The target is a DUF6966 domain-containing protein from Gammaproteobacteria.

Target sequence: MILNDEISALNCILIKYREKKYKLPTVHDGNDATRVLQKFAGMGSINDLYICKSNGHNIEKSDELSVNGDFRNHLENIRQACATLSSKS

Starting antibody Fv, with heavy (HC) and light (LC) chains each numbered sequentially: VH: QVQLQQSGGGLVQPGGSMKIFCAASGFNFDLYWLDWVRQSPEKGLEWVAEIDTDPYNPETYYAESVKGRFTITRDDSKSRMSLQMNSLRAEDTGIYYCSGSLPGIEYWGQGTTVTVSS VL: DIQLTQTPLSLPVSLGDQASISCRSSQSLLGNNNPNNFHWYLQKPGQSPKLLIYKVSNRYSGVPDRFSGSGSGTDFTLKISSVEAEDLGVYFCSQDYEETTFGGGTKLEIK

Predicted complex (target, then binder):
């Protein structure tokens, strides 16, 4: 499932930068997709995460743009796929 | 009203086994990482175990002092969590709290006492 | 493991005093996502701990604005601008940058 490949890729970034508490769960159905979408809401959610040295991440400043670009791309792909899957239920 | 209600606990002899439980109401249990934290006069607050939110293959994490002896499980359909404790030692004595975390430990149970003594 | 050292261990105060509690980590938390991984808890007598401040400086819901948190790197501080009787108890710092660890506690008590 392409959605779970995106989740795995996002989670690898999170593990690399010691943000494991933001890891997203496996999605098999619309209920799972709804659970993932609920994690995008609220202050301090995964949407507020920016991977940078000033936030304590072990990352060179020159890598911040590309790493966060990849992170945001996975996150948006996951959000769109989950929105589609939850609406089909 | 958010509540984490704990049950189980009590007196057990060294080498024995015990299972303690945590049940939640008033919040979405399945969105939270779940933890067990224990408290003793000698060691203060000590993290024990943690389980992530994956409904199919959750990852579990254990403090080195309990690894191989304790097993954390969750059942999100029943809003329950348990800790199976085997090969108990005197140093496992303490008050055990279940907890739910996202930005630090947001919710704590009332605590249940486990006493490991001859 | 990251060790957290709180000072003082006991802080006797009069009501209305300002109080300041320090927590120092054995490793810098800035290298991997701090302040997001440092928190303060209050345990009142006979109760379980309760979240007070999360992510260094954010007051949890229902926490009065006389509480403030600050710090970075290895040094973190909790301040109470004017101590009230309901503030008495044991304060714990914690980090979850690595495996969660807690400070040894600071008992805030009346002189």
């Amino acid at each position: 499932m392409i959605l779970n490949d995106e989740i795995s890729a996002l989670n690898c970034i999170l593990i690399k930068y010691r943000e494991k508490k933001y890891k997203l769960p496996t999605v098999h159905d619309g209920n799972d997709a709804t659970r993932v979408l609920q994690k995008f809401a609220g202050m301090g959610s995964i949407n507020d995460l920016y991977i940078c040295k000033s936030n304590g991440h072990n990352i060179e400043k020159s890598d911040e743009l590309s790493v966060n670009g990849d992170f945001r791309n996975h996150l948006e792909n996951i959000r769109q796929a989950c929105a589609t899957l939850s609406s089909k239920s | 009203q958010v509540q984490l209600q704990q049950s189980g606990g009590g007196l057990v002899q060294p080498g024995g086994s015990m299972k303690i439980f945590c049940a939640a109401s008033g919040f979405n249990f399945d969105l939270y990482w779940l933890d067990w934290v224990r408290q003793s006069p000698e060691k203060g607050l000590e993290w024990v175990a943690e389980i992530d939110t994956d409904p199919y293959n959750p990852e579990t994490y254990y403090a080195e002092s309990v690894k191989g002896r304790f097993t954390i499980t969750r059942d999100d359909s029943k809003s329950r969590m348990s800790l199976q404790m085997n090969s108990l030692r005197a140093e496992d004595t303490g008050i055990y709290y279940c907890s739910g975390s996202l930005p630090g430990i947001e919710y704590w149970g009332q605590g249940t006492t486990v006493t490991v003594s001859s | 493991d990251i060790q957290l050292t709180q000072t003082p261990l006991s802080l006797p105060v009069s009501l209305g005093d300002q109080a300041s509690i320090s927590c120092r980590s054995s490793q810098s938390l800035l290298g991997n996502n701090n302040p997001n991984n440092f928190h303060w808890y209050l345990q009142k007598p006979g109760q379980s701990p309760k979240l007070l401040i999360y992510k260094v400086s954010n007051r949890y819901s229902g926490v009065p604005d006389r509480f403030s948190g600050s710090g970075s790197g290895t040094d973190f501080t909790l301040k109470i601008s004017s101590v009230e009787a309901e503030d008495l108890g044991v304060y714990f710092c914690s980090q979850d940058y690595e495996e969660t660890t807690f400070g040894g506690g600071t008992k805030l008590e009346i002189k």

All structures and outcomes here are computed by a structure prediction model, not measured, and real binding may differ.

## Step 1: HC D54G

What happens when HC D54G removes a side chain from CDR-H2? It is expected to hurt badly. Asp54 rests against target Pro25 and hydrogen-bonds to Thr26, including its backbone. With glycine, the model cannot place the antibody with confidence. Losing this anchor and loosening the loop could both contribute. Asp54 stays.

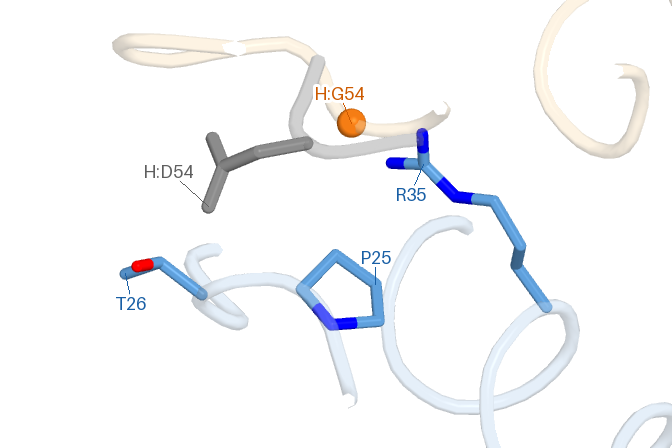
HC D54G near target Pro25, Thr26 and Arg35, with the old side chain gray, the new one orange and target residues blue. These views use one predicted model apiece and draw its polar contacts as dashes; the description keeps to bonds found in a majority of the models.

## Step 2: HC T53D

Does the neighbouring position suit an acid? HC T53D is expected to help greatly, and becomes the incumbent. Thr53 made a backbone hydrogen bond to target Arg35, whereas Asp53 sits against Pro25 and forms a salt bridge with Lys39. That charge pairing plausibly outweighs the loss of a hydrogen bond from HC Trp33 to the target's Lys21 backbone.

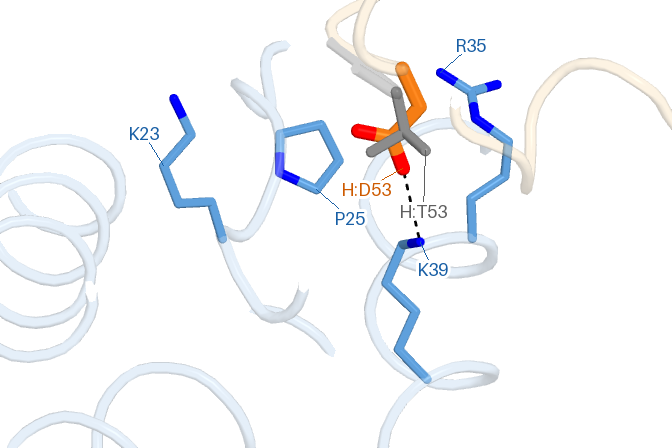
HC T53D with target Lys23, Pro25, Arg35 and Lys39.

## Step 3: HC D30R, HC D52N and LC N33K

How does a more positive binder fare, with HC D30R, HC D52N and LC N33K? The trio is expected to hurt and is dropped.

In CDR-H1, Arg30 replaces a salt bridge to target Arg35 with a meeting of like charges. In CDR-H2, Asn52 gives up the bridge to Lys23. In CDR-L1, Lys33 leaves Arg18 and only grazes Asn55. HC Trp33 also loses contact with target Lys20 and Lys23. Added positive charge probably suits this basic surface poorly, though the blame cannot be divided.

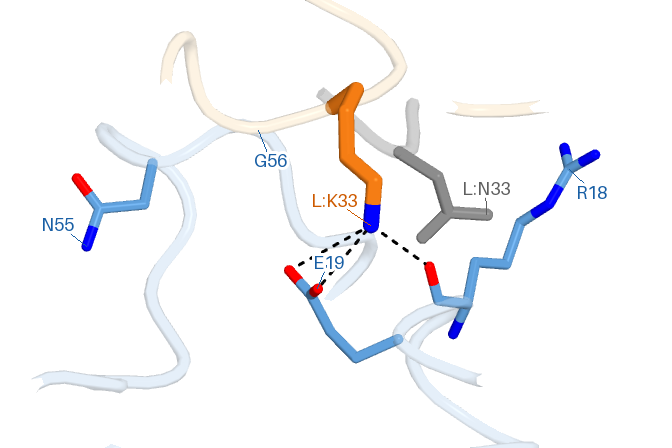
LC N33K with target Arg18, Glu19, Asn55 and Gly56, the old binder overlaid on the new pose.

## Step 4: HC L102T and LC Y97D

What about changing both CDR3 loops, with HC L102T and LC Y97D? Together they are expected to help, and both join the incumbent.

LC Asp97 keeps the tyrosine's contact with target Arg18 and adds a salt bridge. HC Thr102 brushes Met43, where leucine had no stable partner. Elsewhere, LC Asn36 meets target Asn55, and the LC Glu98 backbone hydrogen-bonds to Lys20. The new charge pair is an appealing explanation, but neither substitution is tested alone.

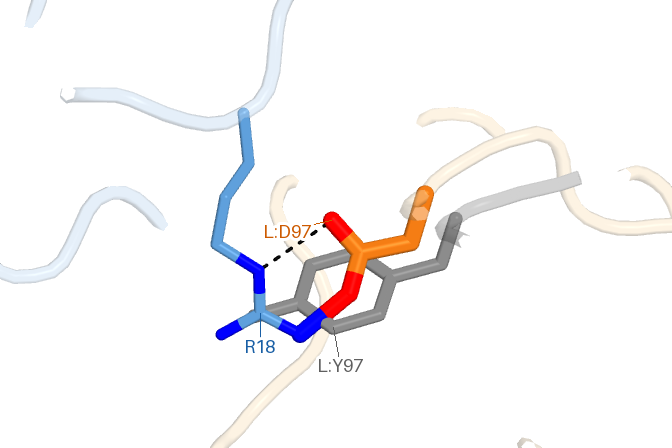
LC Y97D with target Arg18.

## Step 5: LC Y60Q

Does CDR-L2 need its aromatic ring? LC Y60Q is expected to make little difference. Tyr60 lies against target Met43, and glutamine lets that contact go. HC Asn28 gains a hydrogen bond to target Gln38, while LC Glu98 loses its bond to Lys20. The Met43 contact looks dispensable, but the incumbent stands.

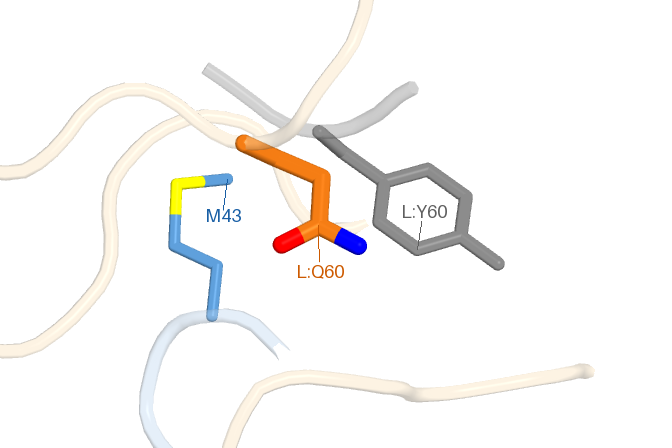
LC Y60Q with target Met43.

## Step 6: LC T100I

Can CDR-L3 trade a hydroxyl for a greasier side chain? With LC T100I, no real change is expected. Thr100 hydrogen-bonds to target Lys21, which isoleucine only skims. The bond seems to add little, perhaps because an exposed lysine can bond to water instead. Threonine remains.

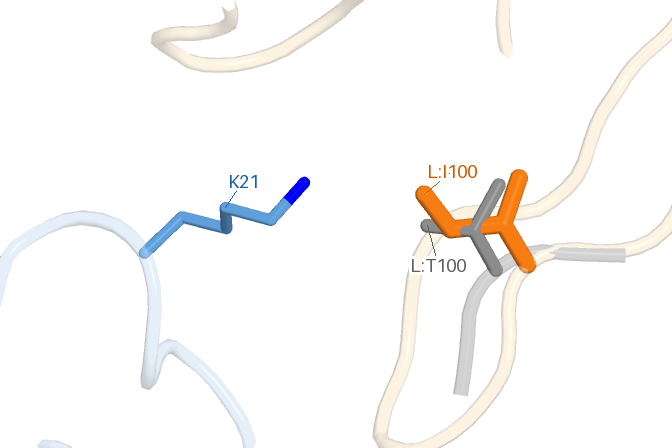
LC T100I with target Lys21.

## Step 7: LC K55L and LC D97Q

What if LC K55L and LC D97Q neutralize a pair of charges? This is expected to hurt, so both are discarded.

In CDR-L2, Lys55 had a salt bridge to target Glu19, while leucine just reaches Gly44. Gln97 swaps the Arg18 salt bridge for a hydrogen bond to that residue's backbone. The pose shifts, bringing LC Leu30 against target Gly56 and His57 and restoring the bridge from HC Asp52 to Lys23, but parting HC Pro103 from Tyr22. Either lost charge pair could be responsible.

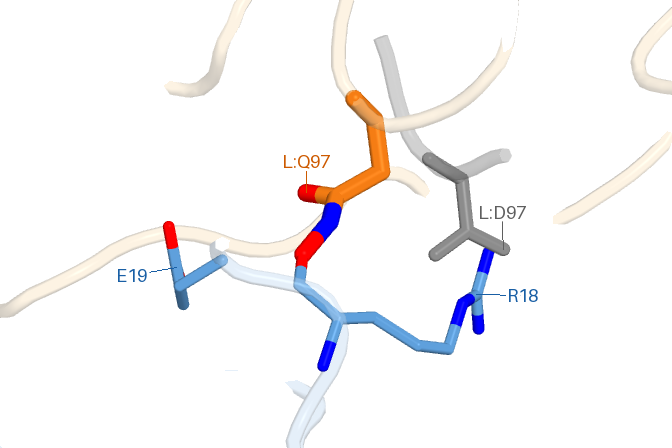
LC D97Q with target Arg18 and Glu19.

## Step 8: HC T102V

Does the hydroxyl at this CDR-H3 position matter? HC T102V is expected to leave things about level. Threonine's faint contact with target Met43 becomes an equally faint one between valine and Lys39, and some contacts elsewhere reshuffle. The hydroxyl appears unimportant here, though the incumbent keeps it.

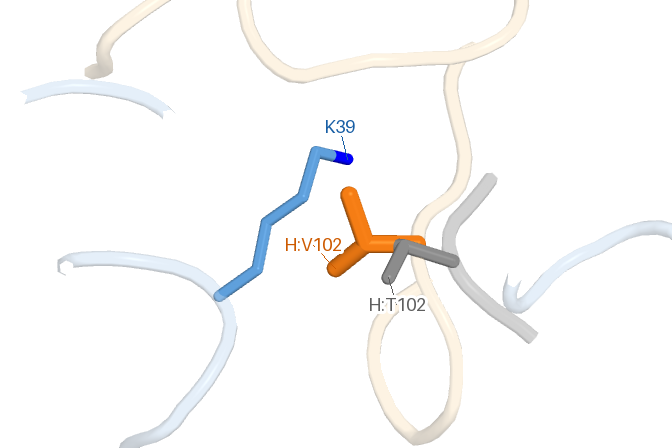
HC T102V with target Lys39.

## Step 9: HC W33Q and LC N32D

How do HC W33Q and LC N32D play out in the CDR1 loops? The expectation is that they hurt, and neither is kept.

HC Trp33 lies against target Lys20 and Lys21, its broad ring well suited to their long hydrocarbon stems. Glutamine stays with Lys21 and hydrogen-bonds to its backbone, but loses Lys20. LC Asp32 exchanges a slight Arg18 contact for a hydrogen bond to Asn58. The missing ring may be the cost, although the aspartate could also be responsible.

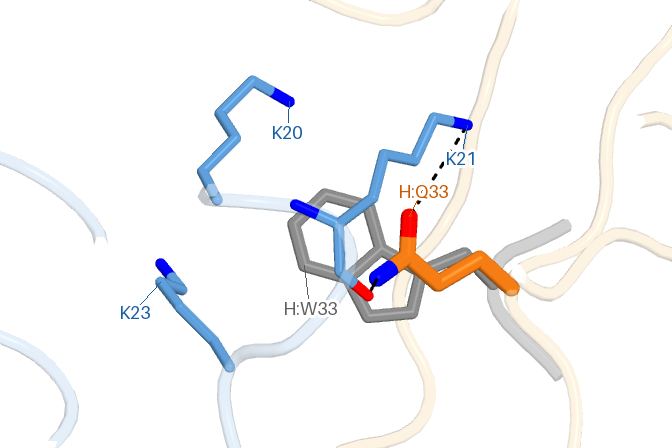
HC W33Q with target Lys20, Lys21 and Lys23.

## Step 10: HC D53T

What does returning to threonine with HC D53T do? It is expected to hurt. The salt bridge to target Lys39 disappears, and Thr53 makes only glancing contact with Lys23 and Pro25. A bridge gained between LC Glu98 and target Arg18 evidently does not compensate. Asp53 stays, now supported by isolated substitutions in both directions.

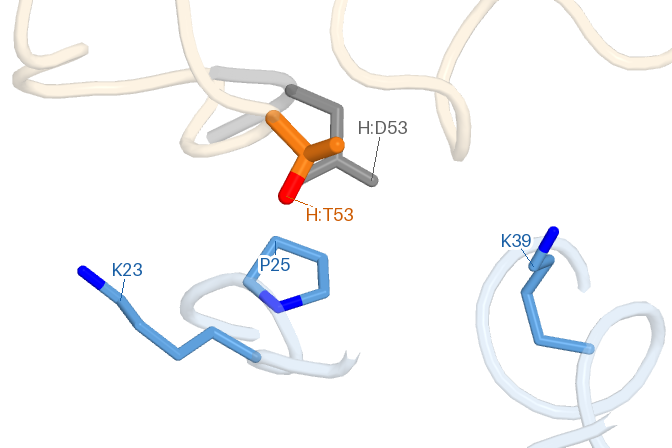
HC D53T with target Lys23, Pro25 and Lys39.

## Step 11: HC I105M, LC G31E and LC N33V

What comes of combining HC I105M in CDR-H3 with LC G31E and LC N33V in CDR-L1? The set is expected to help and becomes the incumbent.

The substituted residues' own contacts do not explain why. HC position 105 has no lasting target contact before or after, LC Glu31 only grazes Asn58, and LC Val33 skims Arg18 and Gly56 as asparagine did. Nearby, however, LC Asn34 settles against target Gly56 and LC Asn36 hydrogen-bonds to the Ser54 backbone, so CDR-L1 may be better seated.

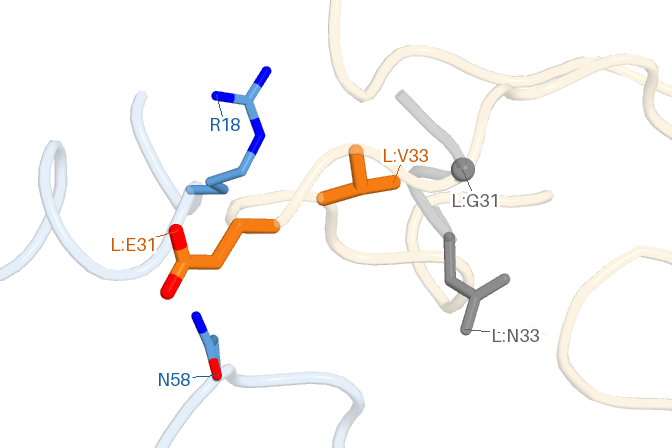
LC N33V and LC G31E with target Arg18 and Asn58, the old binder overlaid on the new pose.

## Step 12: HC Y56R, HC P103V and LC Y54I

Can three rings be replaced, through HC Y56R, HC P103V and LC Y54I? These substitutions are expected to hurt, leaving the incumbent in place.

In CDR-H2, Tyr56 covers target Thr26, His28 and Asp32 and hydrogen-bonds to Asp32. Arginine retains only His28, forming no salt bridge despite the nearby acid. In CDR-H3, Val103 loses proline's contact with Tyr22, and LC framework Ile54 loses light contacts with Met43 and Gly44. Tyr56 gives up the most, making it the likeliest cause, though it is not isolated.

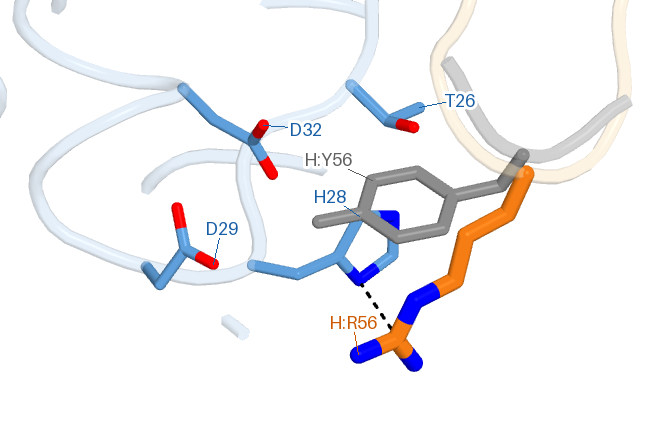
HC Y56R with target Thr26, His28, Asp29 and Asp32.

## Step 13: HC D30S and HC L34V

How does CDR-H1 take the smaller side chains of HC D30S and HC L34V? The expected effect is roughly neutral, and neither is adopted. Ser30 loses the salt bridge to target Arg35 and keeps only a trace of contact. Position 34 has no persistent target contact either way. HC Asp54 nestles against target Pro25 and Thr26, which might offset the loss.

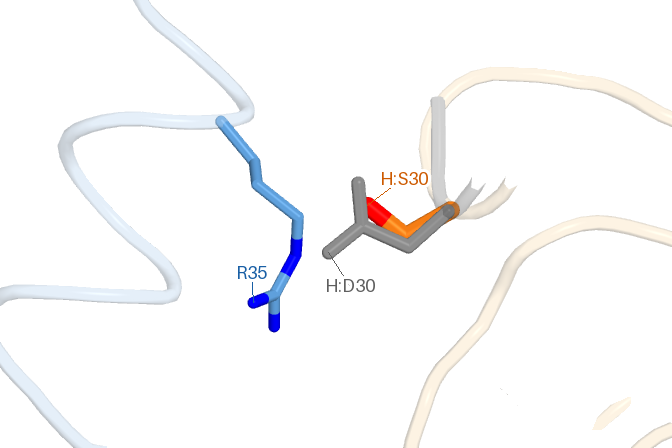
HC D30S with target Arg35.

## Step 14: LC E31N and LC N32D

What if the acid moves along CDR-L1, with LC E31N and LC N32D? The move is expected to hurt and is not carried forward.

Asn31 loses glutamate's slight contact with target Asn58. Asp32 keeps its backbone hydrogen bond to Arg18 and gains a salt bridge there, so the contacts do not readily explain the result. Arg18 may already be well served by LC Asp97. Both designs containing N32D fare worse, but each has another substitution too.

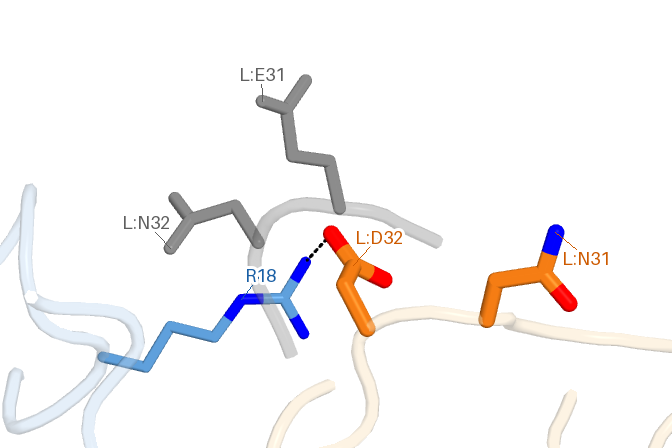
LC N32D and LC E31N with target Arg18, the old binder overlaid on the new pose.

## Step 15: HC D30S

And HC D30S by itself? It is expected to neither help nor hurt appreciably. Serine again gives up the salt bridge and only brushes target Arg35, suggesting that this bridge is worth little. Step 3 therefore need not reflect any requirement for aspartate here, since it also introduced a like charge and other substitutions. Asp30 remains.

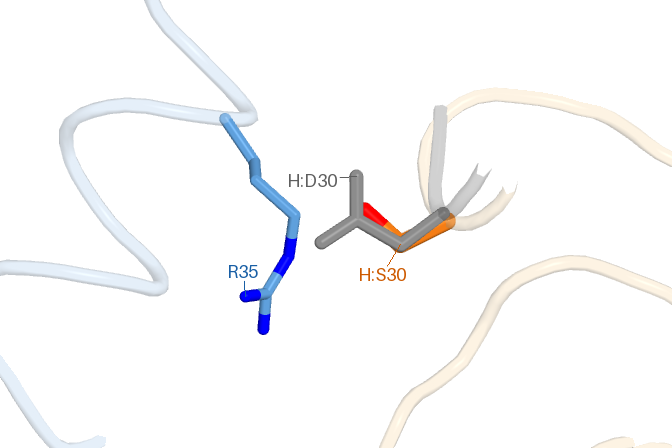
HC D30S with target Arg35.

## The resulting design

The best design is the incumbent from step 11, carrying HC T53D, L102T and I105M with LC G31E, N33V and Y97D. It is predicted to be far better than the start, with a confidently modelled interface.

Its sequences: VH: QVQLQQSGGGLVQPGGSMKIFCAASGFNFDLYWLDWVRQSPEKGLEWVAEIDDDPYNPETYYAESVKGRFTITRDDSKSRMSLQMNSLRAEDTGIYYCSGSTPGMEYWGQGTTVTVSS VL: DIQLTQTPLSLPVSLGDQASISCRSSQSLLENVNPNNFHWYLQKPGQSPKLLIYKVSNRYSGVPDRFSGSGSGTDFTLKISSVEAEDLGVYFCSQDDEETTFGGGTKLEIK

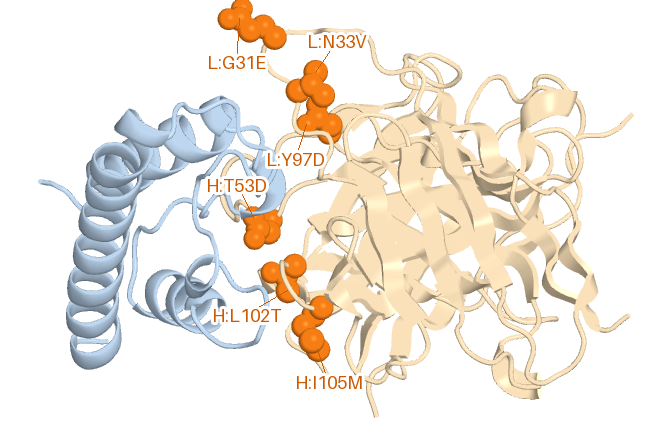
The whole final complex, with the target pale blue, the binder pale orange and side chains that differ from the start as orange spheres.

## What this target wants

The predictions favor well-placed acids against this lysine- and arginine-rich surface. The firmest evidence is in CDR-H2, where HC Asp53 pairs with target Lys39 and HC Asp54 hydrogen-bonds to Thr26. HC Glu50 and Glu59 also pair with target Lys21 and Lys23, but were never varied.

Combined substitutions give more tentative support to an acid at LC 97 for target Arg18, and a base at LC 55 for Glu19. They also favor keeping rings: HC Trp33 against target Lys20 and Lys21, HC Tyr56 against Thr26, His28 and Asp32, and HC Pro103 against Tyr22. In CDR-L1, the favored loop has Glu31 and Val33, with its asparagines reaching target Arg18, Glu19 and Ser54 through Gly56.

HC 30 and 102 and LC 60 and 100 tolerate the neutral replacements tried alone. The predictions argue against removing the acids at HC 53 and 54 and, less firmly, against adding positive charge near target Arg35 or an aspartate at LC 32. A salt bridge is no guarantee of a predicted gain, and its value appears to depend on where it sits.